# Redesigning a minibinder against a Halorhabdus thioredoxin domain

The starting design is a 91-residue minibinder that lays its third strand along surface loops of its target, a thioredoxin domain protein from Halorhabdus. Nothing here rests on a binding measurement; every structure and every effect is predicted.

Target sequence: MTVTLMDFQADWCGPCKTQEPILEELEDDWPEVDFERIDVEEKQDIANEYQVRSLPTLIIENDDGVVERFIGVTQGDDIETALEEASA

Starting binder: RRRRRRRRRLRRIRIIRDEDGDGDTYWFEFIFEDEDGEQVSMVEEVDIENAEEIDEEELADLAREHARDFMRENGIDDEDQIENVVVEFIQ

Predicted complex (target, then binder):
């Protein structure tokens, strides 16, 4: 099962700066997950495809599709639960 | 599988004008407090036609409307207090 965590963000997004260190810690614990940072100013087509309107937005996806969506700064415990579900 | 709805209380709206361009773009930051007392924030980008014709009171009302729509879309029930939410204009 291939698991990707997409972090939709932008340089003008203050709350995204709060989210970043939380994701960095998770990367250390989840080396098999593909963490992608998506700048919505550079990748507007992808942001539109996933209907991202508020930042930060985290989308966890596996081979079966979208597993979870988090809007706003999200704590690591909640993210880990979704990563476990996506990996199962 | 849907997660349980979490109670979030909107505490503050920050209105930030995009400095580059024609002044038609704003960023509305919504700052919530969750059940654990933690701040949860997110930002929306909003383009406003004829922004030069809107005063600050109208802009604040628009931001409250966007916050209400966000809360409705995300199952957040605390919208009856929206008129009392602090709106801060950021330069």
């Amino acid at each position: 099962m291939t698991v990707t965590l997409m972090d939709f963000q932008a340089d003008w997004c203050g709350p995204c700066k709060t989210q970043e260190p939380i994701l960095e810690e998770l990367e250390d614990d989840w080396p098999e997950v593909d963490f992608e940072r998506i700048d919505v100013e550079e990748k507007q087509d992808i942001a539109n495809e996933y209907q991202v309107r508020s930042l930060p937005t985290l989308i966890i996806e596996n081979d079966d599709g979208v597993v979870e969506r988090f809007i706003g700064v999200t704590q690591g415990d909640d993210i880990e639960t979704a990563l476990e579900e996506a990996s199962a | 599988r849907r997660r349980r709805r979490r109670r979030r209380r909107l505490r503050r709206i920050r209105i930030i004008r995009d400095e580059d361009g024609d002044g038609d773009t704003y960023w509305f930051e919504f700052i919530f407090e969750d059940e654990d007392g933690e701040q949860v924030s997110m930002v929306e980008e909003v383009d406003i036609e004829n922004a030069e014709e809107i005063d600050e009171e109208e802009l604040a009302d628009l931001a409250r409307e966007h916050a209400r729509d966000f809360m409705r879309e995300n199952g957040i029930d605390d919208e009856d207090q929206i008129e009392n939410v602090v709106v801060e204009f950021i330069q």

Backbone hydrogen bonds join binder S41 to target V73 and binder V43 to target L55. Along that strand, binder V40 and M42 touch target G72, V43 rests against target W12 and P15, and E44 hydrogen bonds to target S54. From the second strand, binder W27 meets target W12 and E29 meets target P15, while F70, on a binder helix, leans on target I71.

## Round 1: W27Y, M42A, V43S and E44A

Per the model, W27Y, M42A, V43S and E44A together probably lower affinity sharply. No reliable pose emerges. All four shorten side chains that touch the target, around its W12, P15, S54 and G72. Lost packing is a reasonable explanation, but no single change can be blamed.

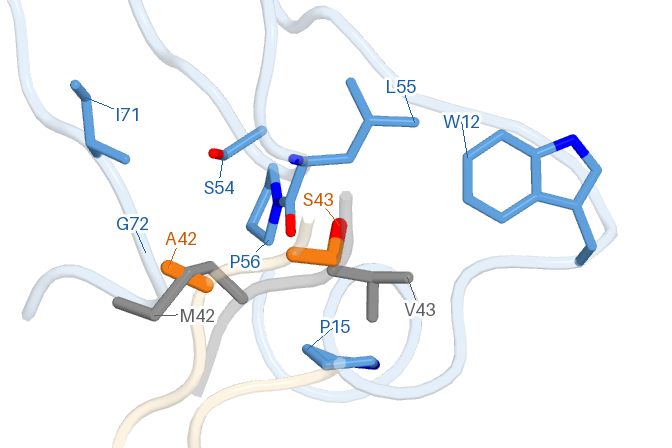
Binder changes V43S and M42A laid onto the earlier pose near target W12, P15, S54 and G72, with old side chains gray, new ones orange and target residues blue. Dashes in these pictures mark polar contacts in a single prediction; the text follows the consensus of the predictions, so the two can differ.

## Round 2: V40K

If you make V40K, predicted binding goes down steeply. Binder V40 sits against target G72, and with lysine the model cannot settle on a complex. A long, charged side chain may be a poor match for such close contact with a loop backbone.

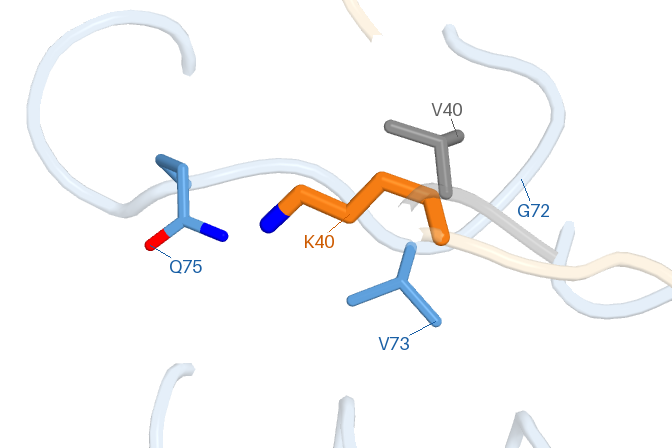
V40K laid onto the earlier pose beside target G72, V73 and Q75.

## Round 3: V43A and E44I

V43A with E44I leaves a much weaker predicted binder. Alanine offers less surface to target W12 and P15, and isoleucine cannot reproduce the glutamate's hydrogen bond to target S54. Either could matter, and there is no dependable pose to inspect.

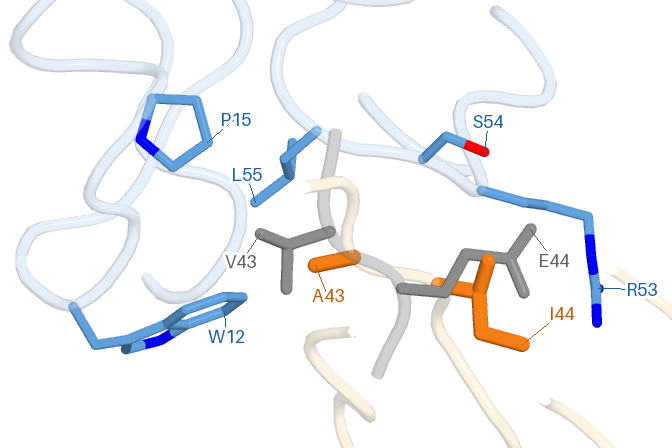
V43A and E44I with target W12, P15, S54 and L55.

## Round 4: V43A and E45L

The model suggests that V43A with E45L greatly lowers affinity. Binder E45 touches target W12 and lies near the like charge of target E41, so leucine looks chemically sensible. Any relief from that repulsion is not enough, however, to give a convincing complex alongside V43A.

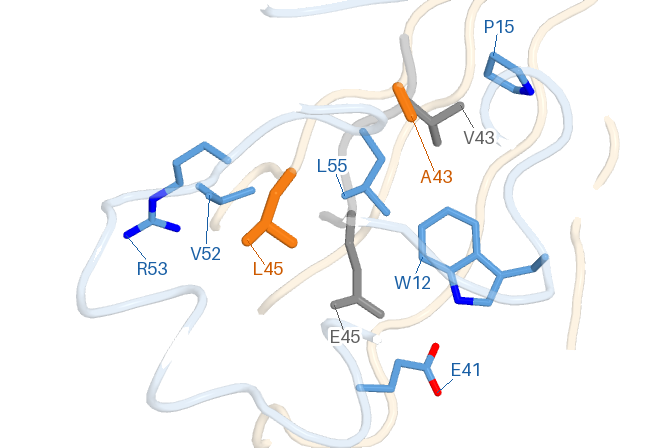
V43A and E45L near target W12, P15, E41 and R53.

## Round 5: V43A

Make V43A alone, and computed binding falls a long way. Again the placement is uncertain. In the starting design, the valine's methyl groups presumably support the strand by filling space against target W12 and P15. Their loss could by itself account for the previous two rounds.

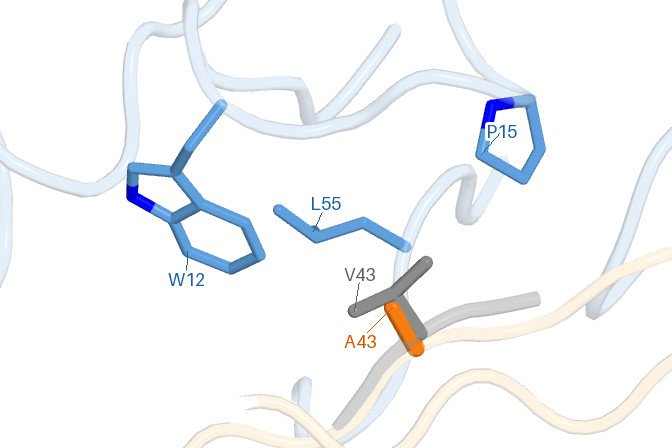
V43A laid onto the earlier pose with target W12, P15 and L55.

## Round 6: S41V

S41V leaves the design a far weaker binder in the prediction, with no trustworthy pose. Binder S41 touches target P15 while its backbone bonds to target V73. I suspect that a branched side chain is too bulky where the chains approach so closely.

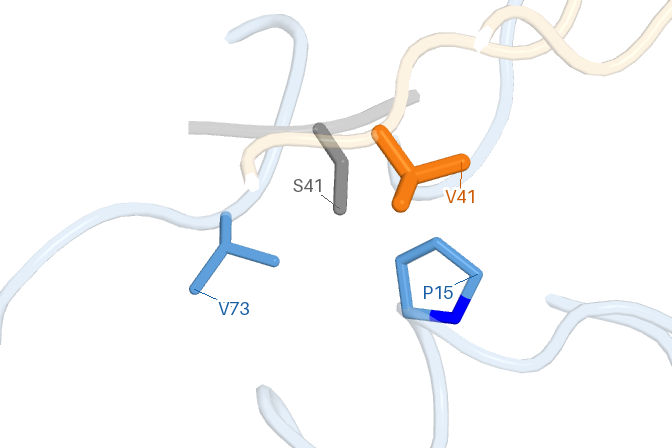
S41V beside target P15 and V73.

## Round 7: N74Y

Per the model, N74Y probably lowers affinity. On the binder's helix, asparagine only grazes target I71, whereas tyrosine packs against it, and binder M42 now does too. But binder E44 loses its packing and hydrogen bond with target S54, so the added contact may come at the strand's expense. The starting design remains the best design so far.

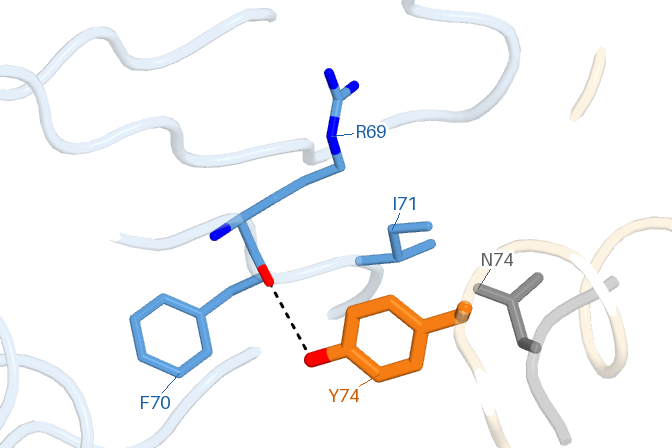
N74Y next to target R69, F70 and I71.

## Round 8: R17P, V40T, S41G and V43A

If you make R17P, V40T, S41G and V43A together, predicted binding goes up. All four are carried forward.

The pose shifts. Binder G41 and A43 keep the backbone bonds to target V73 and L55 but give up their packing on target P15. Binder T40 trades target G72 for a light brush with P15 and V73, and position 17 has no persistent target contact before or after. Binder M42 loosens from target S54 and G72, and E44 loses its hydrogen bond to S54.

In exchange, binder R14 bonds to the backbone of target W12, I16 packs against that tryptophan, and W27 reaches target R53. Smaller side chains on the strand may let the neighboring strands settle closer. No one change earns the credit, but V43A, so damaging alone, is evidently tolerated in this company.

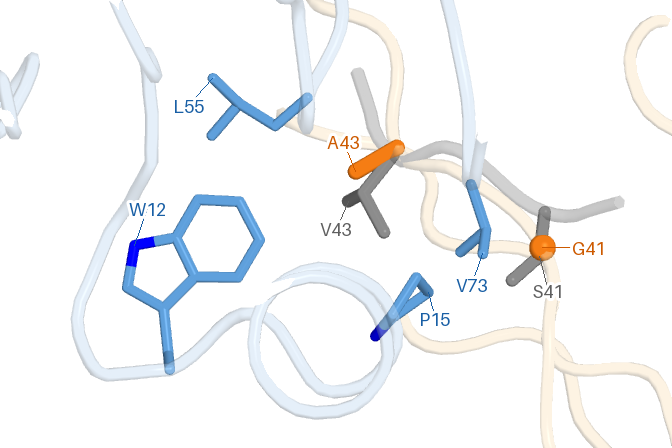
V43A and S41G with target W12, P15, L55 and V73.

## Round 9: E29K and A43L

E29K with A43L leaves a much weaker binder by prediction. In the best design so far, binder E29 lies against target W12 and P15 and hydrogen bonds to the backbone of G14. Lysine reverses its charge, while leucine may crowd target W12 where alanine fits. With no credible pose, both explanations stay open.

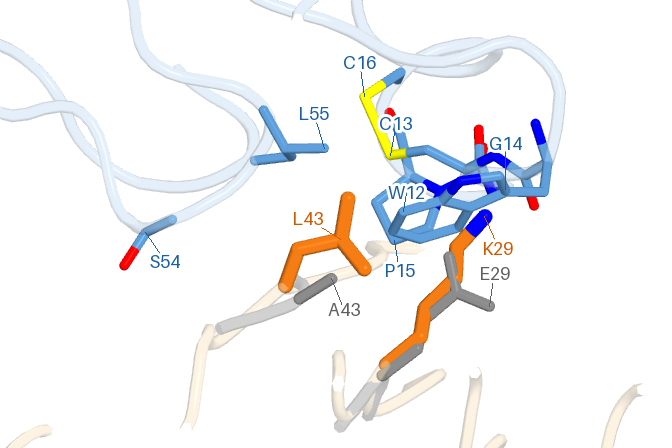
E29K and A43L laid onto the earlier pose near target W12, G14, P15 and L55.

## Round 10: F89V

According to the model, F89V probably makes little difference to affinity. Neither side chain, on the binder's fourth strand, makes lasting contact with the target, which fits the result. F89 stays.

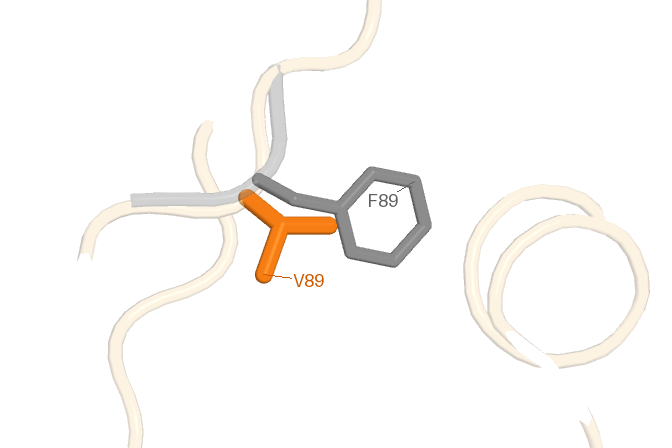
F89V, with no target residue close enough to draw.

## Round 11: M42V

Make M42V, and modelled binding goes up. In the shifted pose, methionine only skims target P15, S54, L55, I71 and G72. Valine sits properly against G72, and binder I31 gains packing on target P15. A compact, branched residue that favors strands plausibly steadies this edge better than a flexible one. This becomes the best design so far.

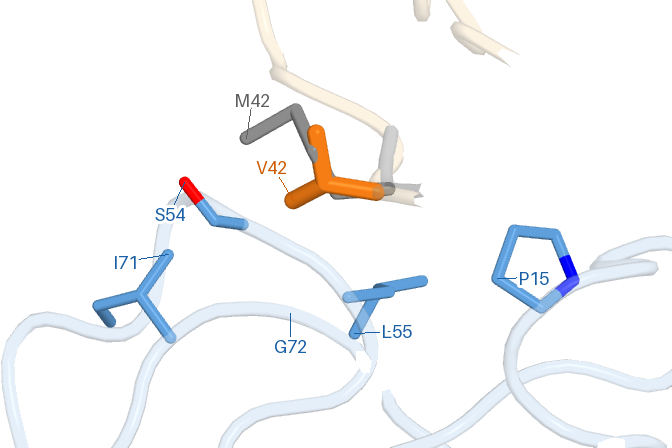
M42V among target P15, S54, L55, I71 and G72.

## Round 12: D20P and E29I

D20P and E29I leave the design a far weaker predicted binder. It adopts a different pose. In a binder loop, proline loses the aspartate's packing and hydrogen bond with target Q44. Isoleucine lies against target W12 and E41, without the glutamate's hold on G14 and P15. Both remove polar contacts that may help position the binder.

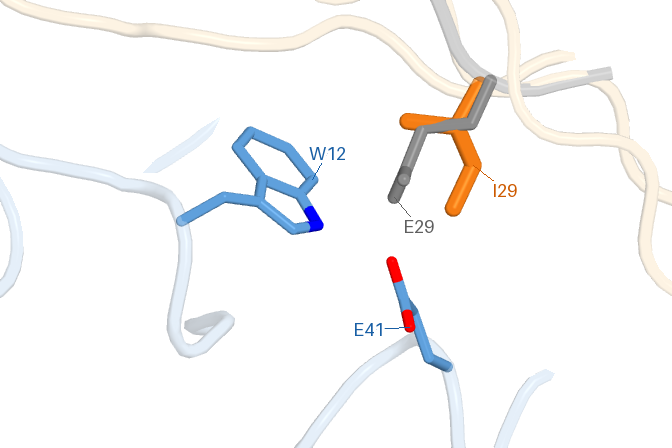
E29I near target W12 and E41, with the old binder laid onto the new pose.

## Round 13: E29F

Per the model, E29F probably cuts affinity severely. No well-defined complex remains, and this time position 29 is tested alone. Target G14 begins a helix, where exposed backbone NH groups typically welcome a carboxylate. Phenylalanine cannot accept that hydrogen bond, and its ring may also crowd target P15.

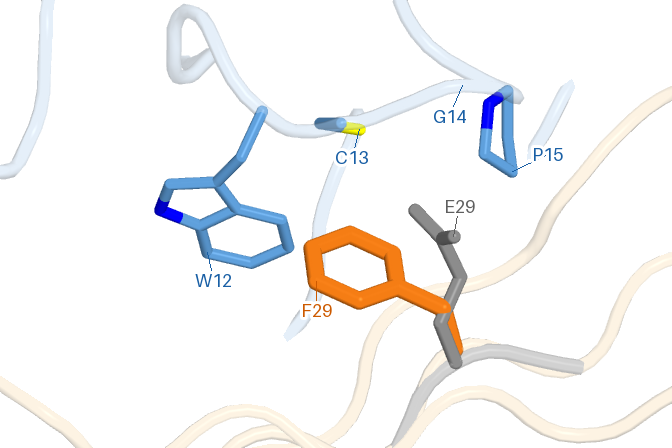
E29F laid onto the earlier pose by target W12, C13, G14 and P15.

## Round 14: R1K, E29Q, I31V and V42I

If you make R1K, E29Q, I31V and V42I, expected binding drops heavily. Glutamine still touches target P15 but bonds to the backbone of W12 instead of G14. Binder V31 no longer reaches target P15, I42 moves from target G72 to S54, and K1 loses a marginal contact with target D77. Binder T40 and G41 also let go of target V73. These individually conservative changes seem, together, to unfasten one end of the strand.

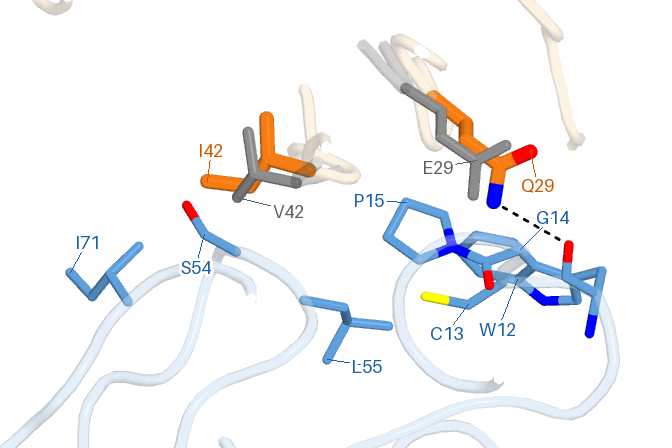
E29Q and V42I with target W12, G14, P15 and S54.

## Round 15: R4Q and E45T

R4Q with E45T leaves a weaker binder in the model. Binder position 4 has no stable target contact either way. Binder E45 by now has packing, a backbone bond and a salt bridge with target R53, and threonine keeps all but the salt bridge. That is the visible loss, though the paired changes do not establish it as the cause.

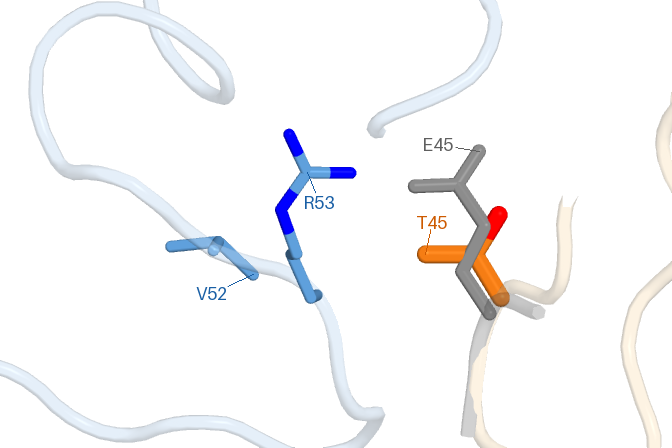
E45T beside target V52 and R53.

## Round 16: D20T and E45L

The model indicates that D20T with E45L probably boosts affinity. Both are carried forward. Threonine gives up the hydrogen bond to target Q44 but packs against Q44 and E41, and removes a negative charge near that target glutamate.

Leucine keeps the packing and backbone bond with target R53. It too forfeits the salt bridge, so that interaction is not essential. Leucine may cover the arginine's aliphatic stem better than threonine does, or D20T may supply the gain.

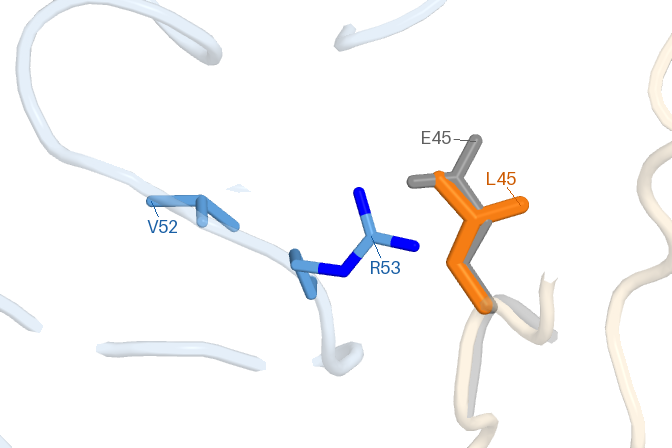
E45L beside target V52 and R53.

## Round 17: E19M and E29Q

Make E19M and E29Q, and predicted binding goes down sharply. Binder position 19 only brushes target E41 with either side chain. Glutamine stays against target P15 but loses the bond to G14, and binder G41 again loses its backbone bond to target V73. The recurrence points toward E29Q, although it is never tested alone.

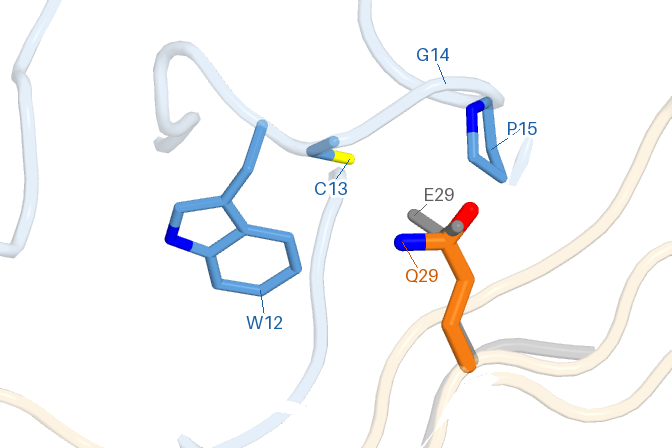
E29Q by target W12, C13, G14 and P15.

## What this target wants from a binder

The best design overall comes from round 16 and carries R17P, D20T, V40T, S41G, M42V, V43A and E45L. It is predicted to bind far better than the start, with a confidently modelled interface.

Final binder: RRRRRRRRRLRRIRIIPDETGDGDTYWFEFIFEDEDGEQTGVAELVDIENAEEIDEEELADLAREHARDFMRENGIDDEDQIENVVVEFIQ

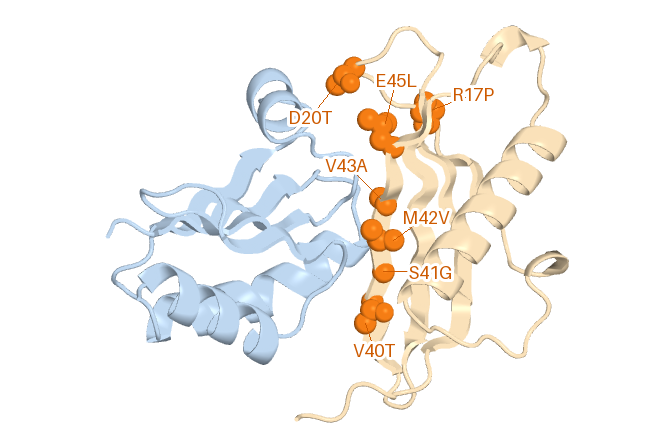
The whole final complex, with the target pale blue, the binder pale orange and side chains that differ from the start as orange spheres.

The predictions favor a strand fastened by backbone hydrogen bonds, from binder G41, A43 and L45 to target V73, L55 and R53 respectively. Its middle is best kept compact, with glycine at 41, valine at 42 against target G72, and alanine at 43. That alanine works in combination with T40, G41 and P17, but not alone. At the strand's ends, binder Q39 bonds to target T18 and T40 packs on V73, while L45 lies against target R53 and D47 supplies a salt bridge to it.

Around the strand, the favored design covers target W12 with binder I16, W27 and A43, and bonds to its backbone through R14. Binder I31 packs on target P15, and a neutral T20 meets target E41 and Q44. Glutamate is the preferred residue at binder position 29, bonding to the backbone of target G14; every variant replacing it fares much worse in the model.

The predictions argue against lysine at binder position 40, valine at 41 and tyrosine at 74, at least in the starting pose, and against changes that disturb the backbone pairing with target V73.